# Substitutions at an antibody interface with a ribbon-helix-helix antitoxin

The surface covered by this antibody Fv is helical and mixes hydrophobic side chains with acidic and basic ones. It belongs to a ribbon-helix-helix domain protein from Eubacteriales, the antitoxin component of a toxin-antitoxin system.

Target sequence: MSTLTVSKERLNFTVDLLITMVVEELAKETGKDYKEVLMDFLTSKTGKALYDDSNGLWHNGPSYIADMYIDEKNHLQK

Starting design: VH: EVQLVESGGGLVQPGGSLRLSCAASEFTISLYPMSWVRQAPGKGLEWVSVILRTGGTNYADSVKGRFTISRDNSKNTLYLQMNSLRAEDTGVYYCARLPFKFGDYWGQGTLVTVSS VL: DIQMTQSPSSLSASVGDRVTITCQASQDVGVGLNWYQQKPGKAPKLLIFDASNLRTGVPSRFSASGSGTDFTFTISSLQPEDIATYYCHQLFTERLTFGQGTRLEIK

A model of the two together, with the target as the first chain:
């Protein structure tokens, strides 16, 4: 949607808020501990990609990002 | 269950200070974004401030420079230090853990009245 | 700050009516927008998250859509218990702004 360049400070704020929402969704759905899910998400390809402004992922909602992460984990298991 | 309990509201003169507290239970406050939201009598909701998991903070323009959000992780408590209070700061102040797909958590609110 | 403008500011409708409230953001907020219901003396209650997703337990007569700058909230058949003030709230930027609210009353 937006293609505007944002400051690193704004990007970090927005992405951190989004990560919290994604991890809450993942923890609730899987029954896993929130802190464990947070650490696993932050180190995943999906989690790292959120901080890359060039891909625009941070414009998406938490459920979209959660699905991306689940797809990533399913491919790693195959 | 998750609970948030605000305290520290009261009557204060313009130019005065108050510190609001929000005690959290059943979750670790430092792992979630937390915010203060206020509501003047008969008026709408106004976002005041946020503190993120990483410690980053932000403020509404109307309070920036006068209010400070902070937390004490050992007490699992969120704070709002309010300085240089004005009549327009009057209202009920809520603390909130920002909403998720499965629910949102708000305290009961604490009333701040700024009046001569 | 991002301005969130709701229309209308107040609305009277009859039981069974379709009610529509709009929210316009002053800049792109993607789908990072929630809708809240607040009854007098109570804390707000989340109804819709991520622009269009109904929170579990919220009646299906509530719905919402939109992305970017223009968002719509709808009650398909107004019920007496829906008397409240409704707010949009954006969580896309570091400035977590609310709309000014829409007060809904029964005729």
């Amino acid at each position: 949607m937006s293609t505007l360049t944002v400051s690193k400070e704004r990007l970090n704020f927005t992405v951190d808020l989004l990560i919290t929402m994604v991890v809450e969704e993942l923890a609730k759905e899987t029954g896993k501990d929130y802190k464990e899910v947070l650490m696993d998400f932050l180190t995943s390809k999906t989690g790292k990609a959120l901080y890359d402004d060039s891909n625009g992922l941070w414009h998406n909602g938490p459920s979209y990002i959660a699905d991306m992460y689940i797809d990533e984990k399913n491919h790693l298991q195959k | 269950e998750v609970q948030l309990v605000e305290s520290g509201g009261g009557l204060v003169q313009p130019g005065g200070s108050l510190r609001l507290s929000c005690a959290a239970s059943e979750f670790t406050i430092s792992l979630y974004p937390m915010s203060w939201v206020r509501q003047a009598p008969g008026k709408g909701l106004e976002w005041v401030s946020v503190i993120l998991r990483t410690g980053g903070t932000n403020y509404a323009d109307s309070v920036k420079g006068r209010f400070t959000i902070s937390r004490d992780n050992s007490k699992n408590t969120l704070y709002l230090q309010m300085n240089s209070l004005r009549a327009e700061d009057t209202g009920v102040y809520y603390c909130a853990r920002l909403p998720f797909k499965f629910g949102d958590y708000w305290g009961q609110g604490t009333l701040v009245t700024v009046s001569s | 700050d991002i301005q969130m403008t709701q229309s209308p500011s107040s609305l009277s409708a009859s039981v069974g009516d379709r009610v529509t409230i709009t929210c316009q953001a002053s800049q792109d907020v993607g789908v990072g927008l929630n809708w809240y219901q607040q009854k007098p003396g109570k804390a707000p209650k989340l109804l819709i998250f991520d622009a269009s997703n109904l929170r579990t337990g919220v009646p299906s007569r509530f719905s919402a859509s939109g992305s970017g700058t223009d968002f719509t909230f709808t009650i398909s058949s107004l019920q007496p218990e829906d008397i409240a003030t409704y707010y949009c709230h954006q969580l896309f930027t570091e400035r977590l702004t609310f709309g000014q609210g829409t007060r809904l009353e029964i005729k």

All structures and binding effects described here are computational estimates that only experiments could confirm. Binder residues carry the prefix H: (heavy chain) or L: (light chain), and target residues carry none. Numbering is sequential along each chain. Each mutant is made from, and compared with, the working design, meaning the best design so far.

## H:p.Pro33Ile and H:p.Thr57Arg

Predicted affinity rises with H:p.Pro33Ile and H:p.Thr57Arg, and both enter the working design. In CDR-H1, H:Pro33 rests against Thr20, whereas isoleucine reaches Phe13, Asp16 and Leu17. Position H:57 has no persistent contact before or after. Broader hydrophobic packing by isoleucine is the likelier explanation, although neither substitution is tested alone.

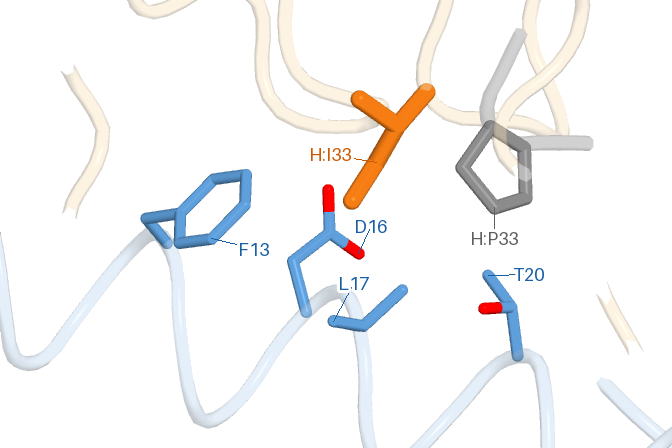
H:p.Pro33Ile, with the old side chain in gray, the new one in orange, and target Phe13, Asp16, Leu17 and Thr20 in blue. The close-ups each come from a single predicted structure, whose polar contacts are dashed; the description keeps to bonds found in a majority of the models.

## H:p.Lys101Tyr

H:p.Lys101Tyr is predicted to be very harmful and is not retained. In CDR-H3, H:Lys101 forms a salt bridge with Glu25, which neutral tyrosine cannot reproduce. That loss may matter in this background, but the mutant cannot be placed reliably on the target, so its contacts are unknown.

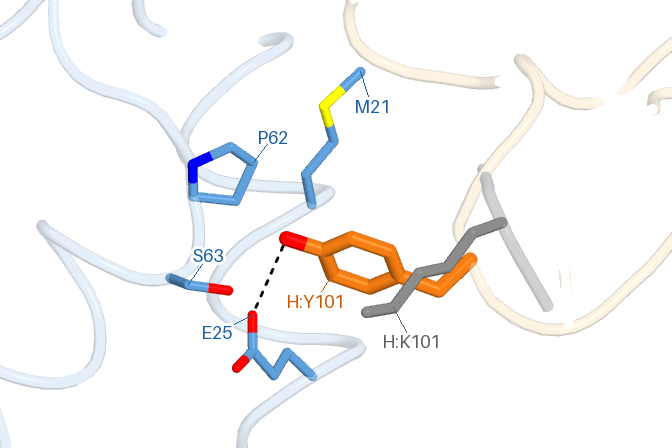
H:p.Lys101Tyr beside target Met21, Glu25, Pro62 and Ser63.

## L:p.Leu96Tyr

With L:p.Leu96Tyr, predicted affinity falls sharply, so leucine stays. L:Leu96, in CDR-L3, lies against the ring of Phe13, while the mutant yields no dependable model of the complex. Tyrosine may be too large or too polar for this hydrophobic contact.

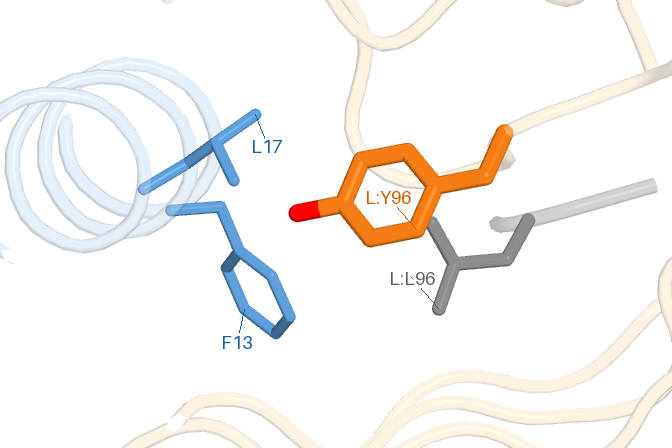
L:p.Leu96Tyr with target Phe13 and Leu17.

## H:p.Phe102Leu and L:p.Glu94Pro

Combining H:p.Phe102Leu with L:p.Glu94Pro is predicted to be strongly harmful, and neither is kept. H:Phe102 contacts Glu24 and Lys28. L:Glu94 lies along Glu9, Arg10 and Phe13, despite sharing the charge of Glu9. Proline would remove that repulsion but also constrain the CDR-L3 backbone. The mutant's binding geometry is uncertain, and the blame cannot be divided.

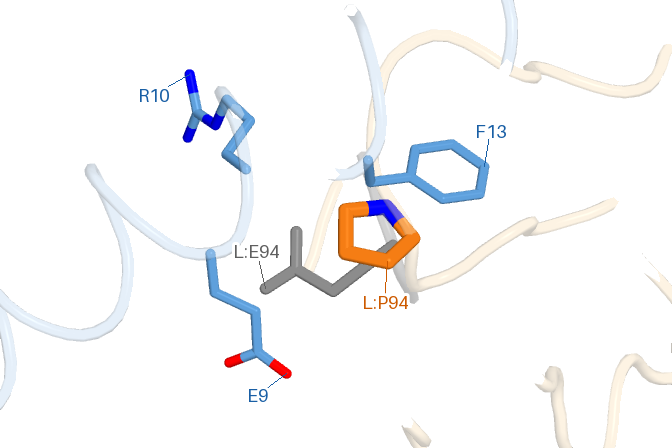
L:p.Glu94Pro near target Glu9, Arg10 and Phe13.

## H:p.Gly103Phe and L:p.Phe92Tyr

Predicted affinity falls steeply with H:p.Gly103Phe and L:p.Phe92Tyr, leaving the working design unchanged. H:Gly103 makes no lasting contact, whereas L:Phe92 meets Arg10 through packing and a backbone hydrogen bond. No reliable complex emerges for the mutant. A ring in place of glycine could distort CDR-H3, or the added hydroxyl could fit poorly in CDR-L3.

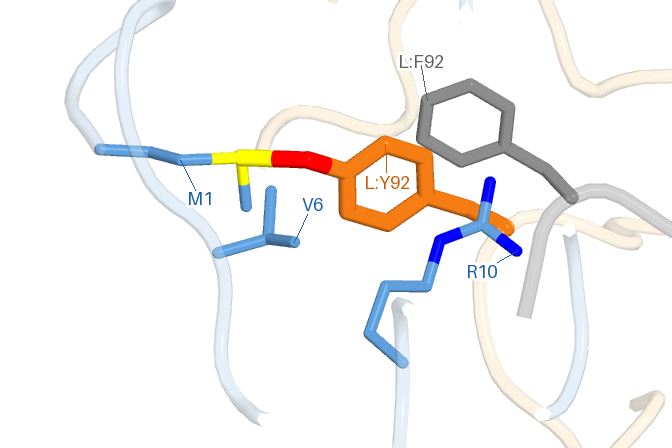
L:p.Phe92Tyr with target Met1, Val6 and Arg10.

## H:p.Pro99Gly and L:p.Thr93Asn

Together, H:p.Pro99Gly and L:p.Thr93Asn are predicted to be very helpful, and both are carried forward. H:Pro99 has no stable contact and glycine only grazes Glu24, while either residue at L:93 leans on Arg10. Elsewhere, H:Phe100 gains Leu17, H:Ile33 loses Phe13, and the salt bridge from H:Arg97 to Glu24 disappears. These contacts do not readily explain so large a gain. One possibility is that glycine frees CDR-H3 to seat H:Phe100 better.

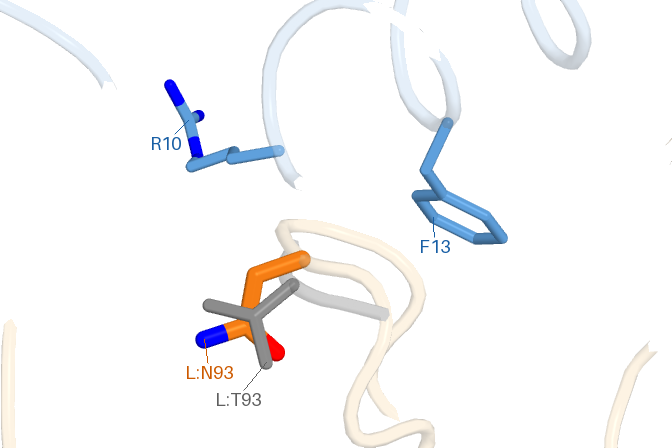
L:p.Thr93Asn beside target Arg10 and Phe13.

## L:p.Gly32Lys

L:p.Gly32Lys raises predicted affinity and joins the working design. Glycine at this CDR-L1 position has no consistent contact, whereas lysine brushes Leu17 and Met21. New packing also appears between L:Phe49 and Met21, and between H:Phe102 and Glu25. Because the lysine forms no salt bridge with the target, the benefit may come from its aliphatic stem and from adjustments around it.

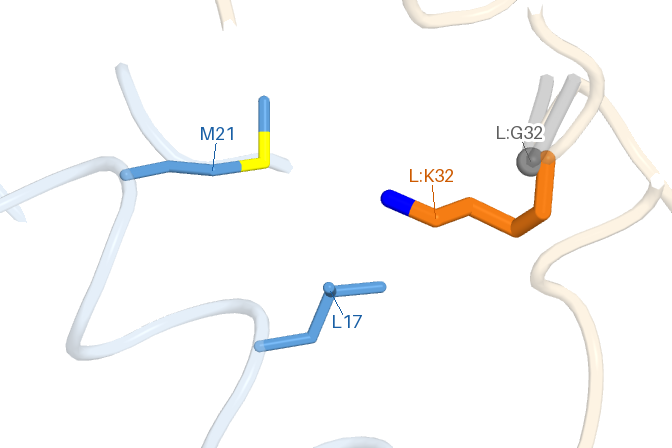
L:p.Gly32Lys with target Leu17 and Met21.

## H:p.Leu52Asn and L:p.Leu91Phe

The pairing of H:p.Leu52Asn and L:p.Leu91Phe is predicted to be very harmful and is discarded. In CDR-H2, H:Leu52 contacts Asn12 and Phe13; asparagine keeps Phe13 and hydrogen bonds to Asp16. Phenylalanine at L:91 adds Met21 to the existing Leu17 contact. Although other contacts form, including the H:Arg97 salt bridge, H:Phe100 loses Thr20, L:Phe49 loses Met21, and H:Lys101 loses its backbone bond to Glu24. The new interactions plausibly come at the expense of a better overall fit.

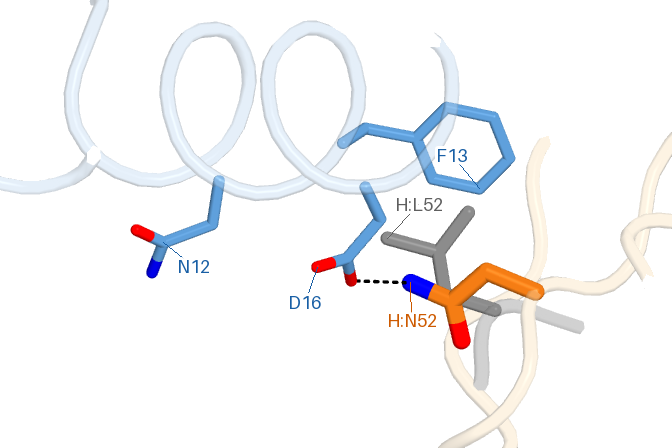
H:p.Leu52Asn near target Asn12, Phe13 and Asp16.

## H:p.Lys101Tyr and H:p.Phe102Leu

When H:p.Lys101Tyr accompanies H:p.Phe102Leu, predicted affinity rises, and both are adopted. Tyrosine exchanges the Glu25 salt bridge for a hydrogen bond, keeps the backbone bond to Glu24, and spreads over Met21, Glu24 and Glu25. Leucine gives up Glu25 but still touches Glu24 and Lys28. Both H:Leu102 and H:Phe100 gain backbone hydrogen bonds to Glu24.

Each substitution appears earlier in a mutant with much lower predicted affinity. Tyrosine therefore seems to depend on context, perhaps on its smaller neighbor or on the flexibility of H:Gly99.

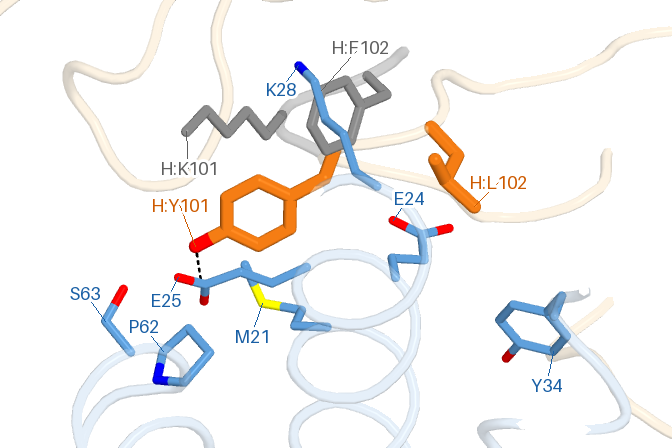
H:p.Lys101Tyr and H:p.Phe102Leu with target residues including Met21, Glu24, Glu25 and Lys28.

## H:p.Arg53Ile and H:p.Leu102Ile

H:p.Arg53Ile with H:p.Leu102Ile is predicted to be harmful, and the working design stands. H:Arg53 forms a salt bridge with Asp16, lies against Leu38 and Leu42, and hydrogen bonds to Tyr51. Isoleucine preserves only its backbone bond to Asp16, though H:Thr54 picks up Asp16 and Tyr51. At H:102, isoleucine loses Lys28 and the backbone bond to Glu24. Either the missing arginine or β-branching in CDR-H3 could account for the decline.

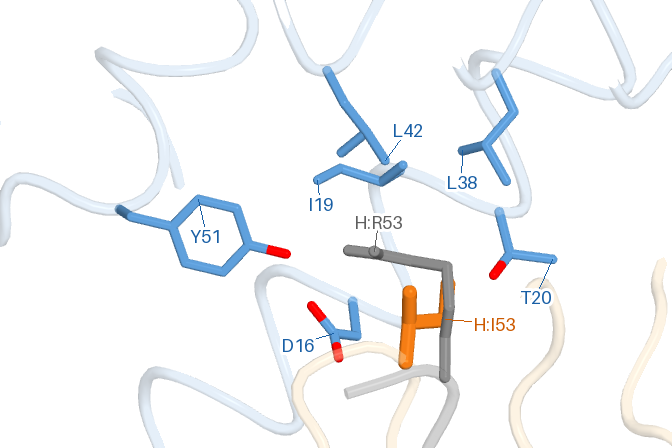
H:p.Arg53Ile among target residues including Asp16, Leu38, Leu42 and Tyr51.

## H:p.Leu102His and L:p.Asp50Glu

Predicted affinity falls with H:p.Leu102His and L:p.Asp50Glu, so neither is retained. Histidine maintains the interactions with Glu24 but not Lys28. In CDR-L2, either acid at L:50 touches Met21, yet H:Tyr101 and L:Phe49 both lose that methionine in the mutant. Poorer coverage of Met21 and Lys28 is a plausible cause.

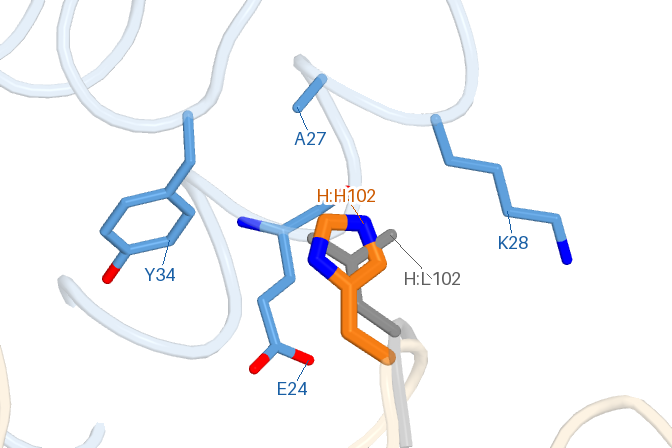
H:p.Leu102His beside target Glu24, Ala27, Lys28 and Tyr34.

## H:p.Arg53Lys and H:p.Tyr101Asn

The combination of H:p.Arg53Lys and H:p.Tyr101Asn is predicted to be harmless but offers no clear gain, and it is not adopted. Lysine keeps the Asp16 salt bridge and Leu38, loses Leu42 and Tyr51, and hydrogen bonds to Thr20; H:Thr54 also bonds to Asp16. Asparagine holds the backbone bond to Glu24 but trades tyrosine's other contacts for Lys28. Both substitutions may be tolerated, or a gain from one may offset a loss from the other.

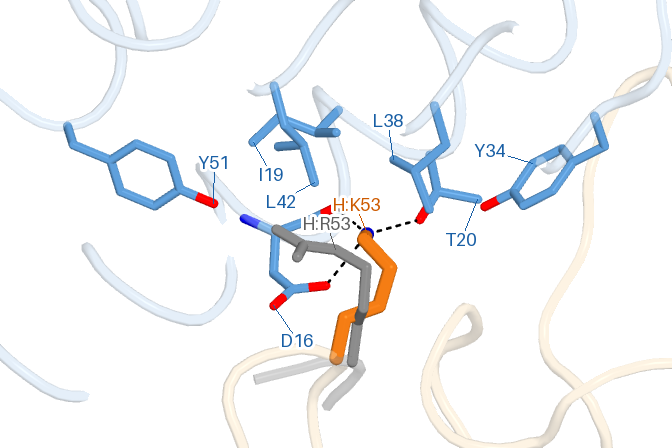
H:p.Arg53Lys with target residues including Asp16, Thr20, Leu38 and Tyr51.

## H:p.Tyr32Val and H:p.Leu102Tyr

H:p.Tyr32Val and H:p.Leu102Tyr bring a large fall in predicted affinity and are set aside. H:Tyr32 sits against target Tyr34, which valine scarcely reaches. Tyrosine at H:102 keeps Glu24 but replaces packing against Lys28 with a hydrogen bond to its backbone, while H:Tyr101 loses Met21. Removing the aromatic contact in CDR-H1 probably contributes, although its effect is not isolated.

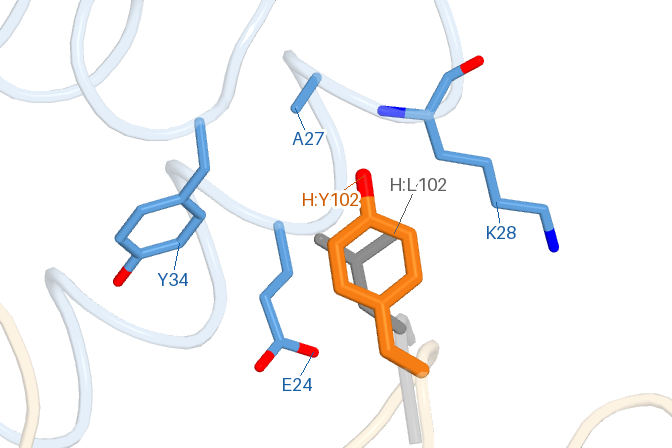
H:p.Leu102Tyr near target Glu24, Ala27, Lys28 and Tyr34.

## H:p.Gly99Phe and L:p.Glu94Gln

Introducing H:p.Gly99Phe with L:p.Glu94Gln is predicted to be severely harmful, and both are dropped. H:Gly99 lies just within reach of Glu24, and L:Glu94 contacts Glu9, Arg10 and Phe13. The mutant has no trustworthy bound arrangement to compare. Glutamine nearly preserves the shape of glutamate, so crowding at H:99 is a reasonable suspicion, although a need for glutamate at L:94 cannot be excluded.

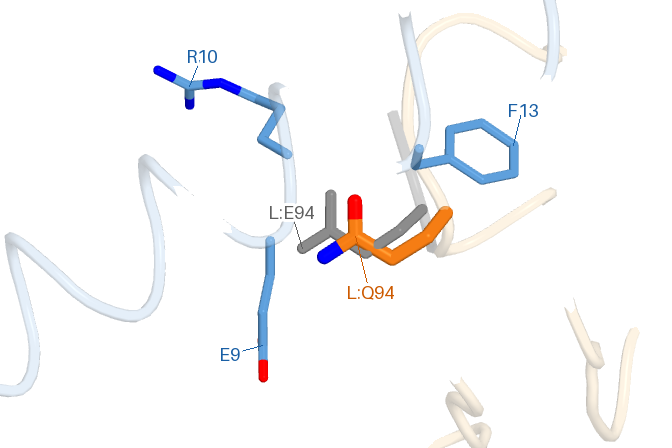
L:p.Glu94Gln with target Glu9, Arg10 and Phe13.

## H:p.Ile33Asn and H:p.Tyr101His

With H:p.Ile33Asn and H:p.Tyr101His, predicted affinity falls greatly, and the mutant is rejected. Asparagine replaces isoleucine's packing against Asp16 and Leu17 with a hydrogen bond to Thr20. Histidine retains Glu24 and Glu25 but loses Met21, and H:Phe100 parts from Leu17. The polar contacts apparently fail to compensate for uncovering hydrophobic surface.

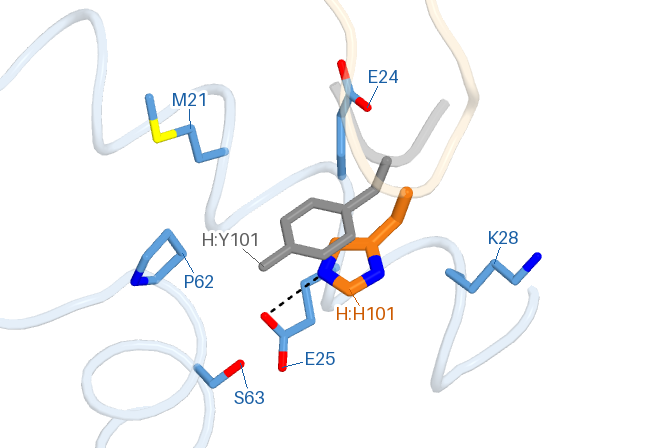
H:p.Tyr101His beside target residues including Met21, Glu24, Glu25 and Lys28.

## H:p.Leu102Tyr and L:p.Lys32Tyr

H:p.Leu102Tyr together with L:p.Lys32Tyr is predicted to be harmful, and neither is carried forward. H:Tyr102 still contacts Glu24 and Lys28 and bonds to the Lys28 backbone, but lacks leucine's backbone bond to Glu24. L:Tyr32 settles on Leu17, which lysine only skims, while H:Ile33 loses Leu17 and H:Tyr101 loses Met21. The added rings may displace useful packing.

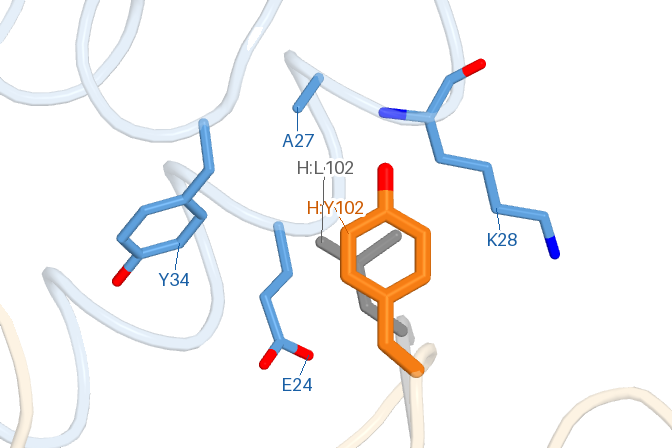
H:p.Leu102Tyr with target Glu24, Ala27, Lys28 and Tyr34.

## H:p.Phe100Ser

H:p.Phe100Ser lowers predicted affinity sharply, so phenylalanine remains. Its ring spans Leu17, Thr20, Met21 and Glu24, whereas serine offers only a hydrogen bond to Glu24. H:Tyr101 also loses its bond to Glu25, and H:Leu102 its contact with Lys28. This isolated substitution suggests that the ring both covers the helix face and positions the neighboring loop residues.

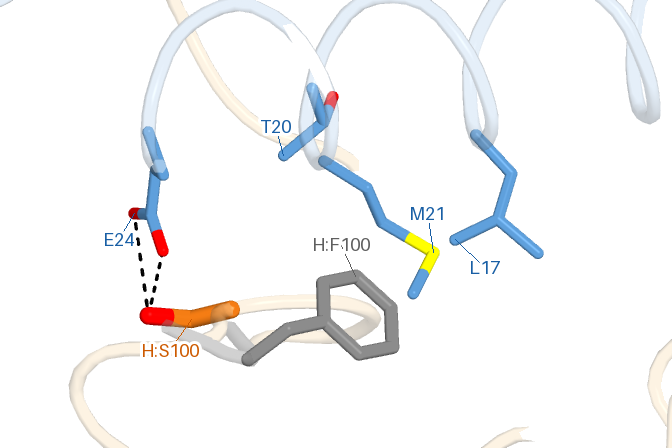
H:p.Phe100Ser near target Leu17, Thr20, Met21 and Glu24.

## The resulting design and the preferences of the target

The best design overall is: VH: EVQLVESGGGLVQPGGSLRLSCAASEFTISLYIMSWVRQAPGKGLEWVSVILRTGGRNYADSVKGRFTISRDNSKNTLYLQMNSLRAEDTGVYYCARLGFYLGDYWGQGTLVTVSS VL: DIQMTQSPSSLSASVGDRVTITCQASQDVGVKLNWYQQKPGKAPKLLIFDASNLRTGVPSRFSASGSGTDFTFTISSLQPEDIATYYCHQLFNERLTFGQGTRLEIK

It carries H:p.Pro33Ile, H:p.Thr57Arg, H:p.Pro99Gly, H:p.Lys101Tyr, H:p.Phe102Leu, L:p.Gly32Lys and L:p.Thr93Asn. Its predicted affinity is far above that of the starting design, and its interface is modelled with confidence.

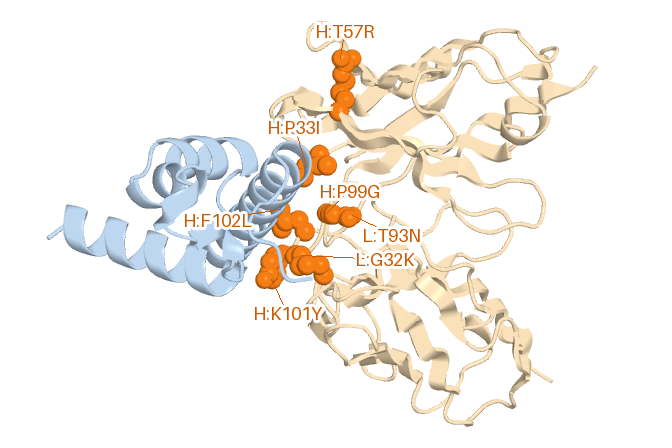
The final complex, with the target in pale blue, the binder in pale orange, and side chains that differ from the start as orange spheres.

The predictions favor hydrophobic coverage of the helical stripe formed by Phe13, Leu17 and Met21. Single substitutions give the clearest support to phenylalanine at H:100, leucine at L:96, and lysine over glycine at L:32. Paired substitutions point less directly to isoleucine at H:33, leucine at H:52 and L:91, and an aromatic ring at H:32 facing target Tyr34.

Around that stripe, the favored designs supply partners for the target's acids. A long, positively charged side chain at H:53 pairs with Asp16, and the backbone of H:100 to H:102 hydrogen bonds to Glu24. This loop fares best with glycine at H:99, tyrosine at H:101 and leucine at H:102, a combination best treated as a unit because the tyrosine alone is predicted to be very harmful in an earlier background.

The predictions disfavor serine at H:100 and tyrosine at L:96. With the caution that paired substitutions require, they also argue against bulky residues at H:99 or H:103, replacement of L:Glu94, and trading hydrophobic packing at H:33 or H:52 for a hydrogen bond.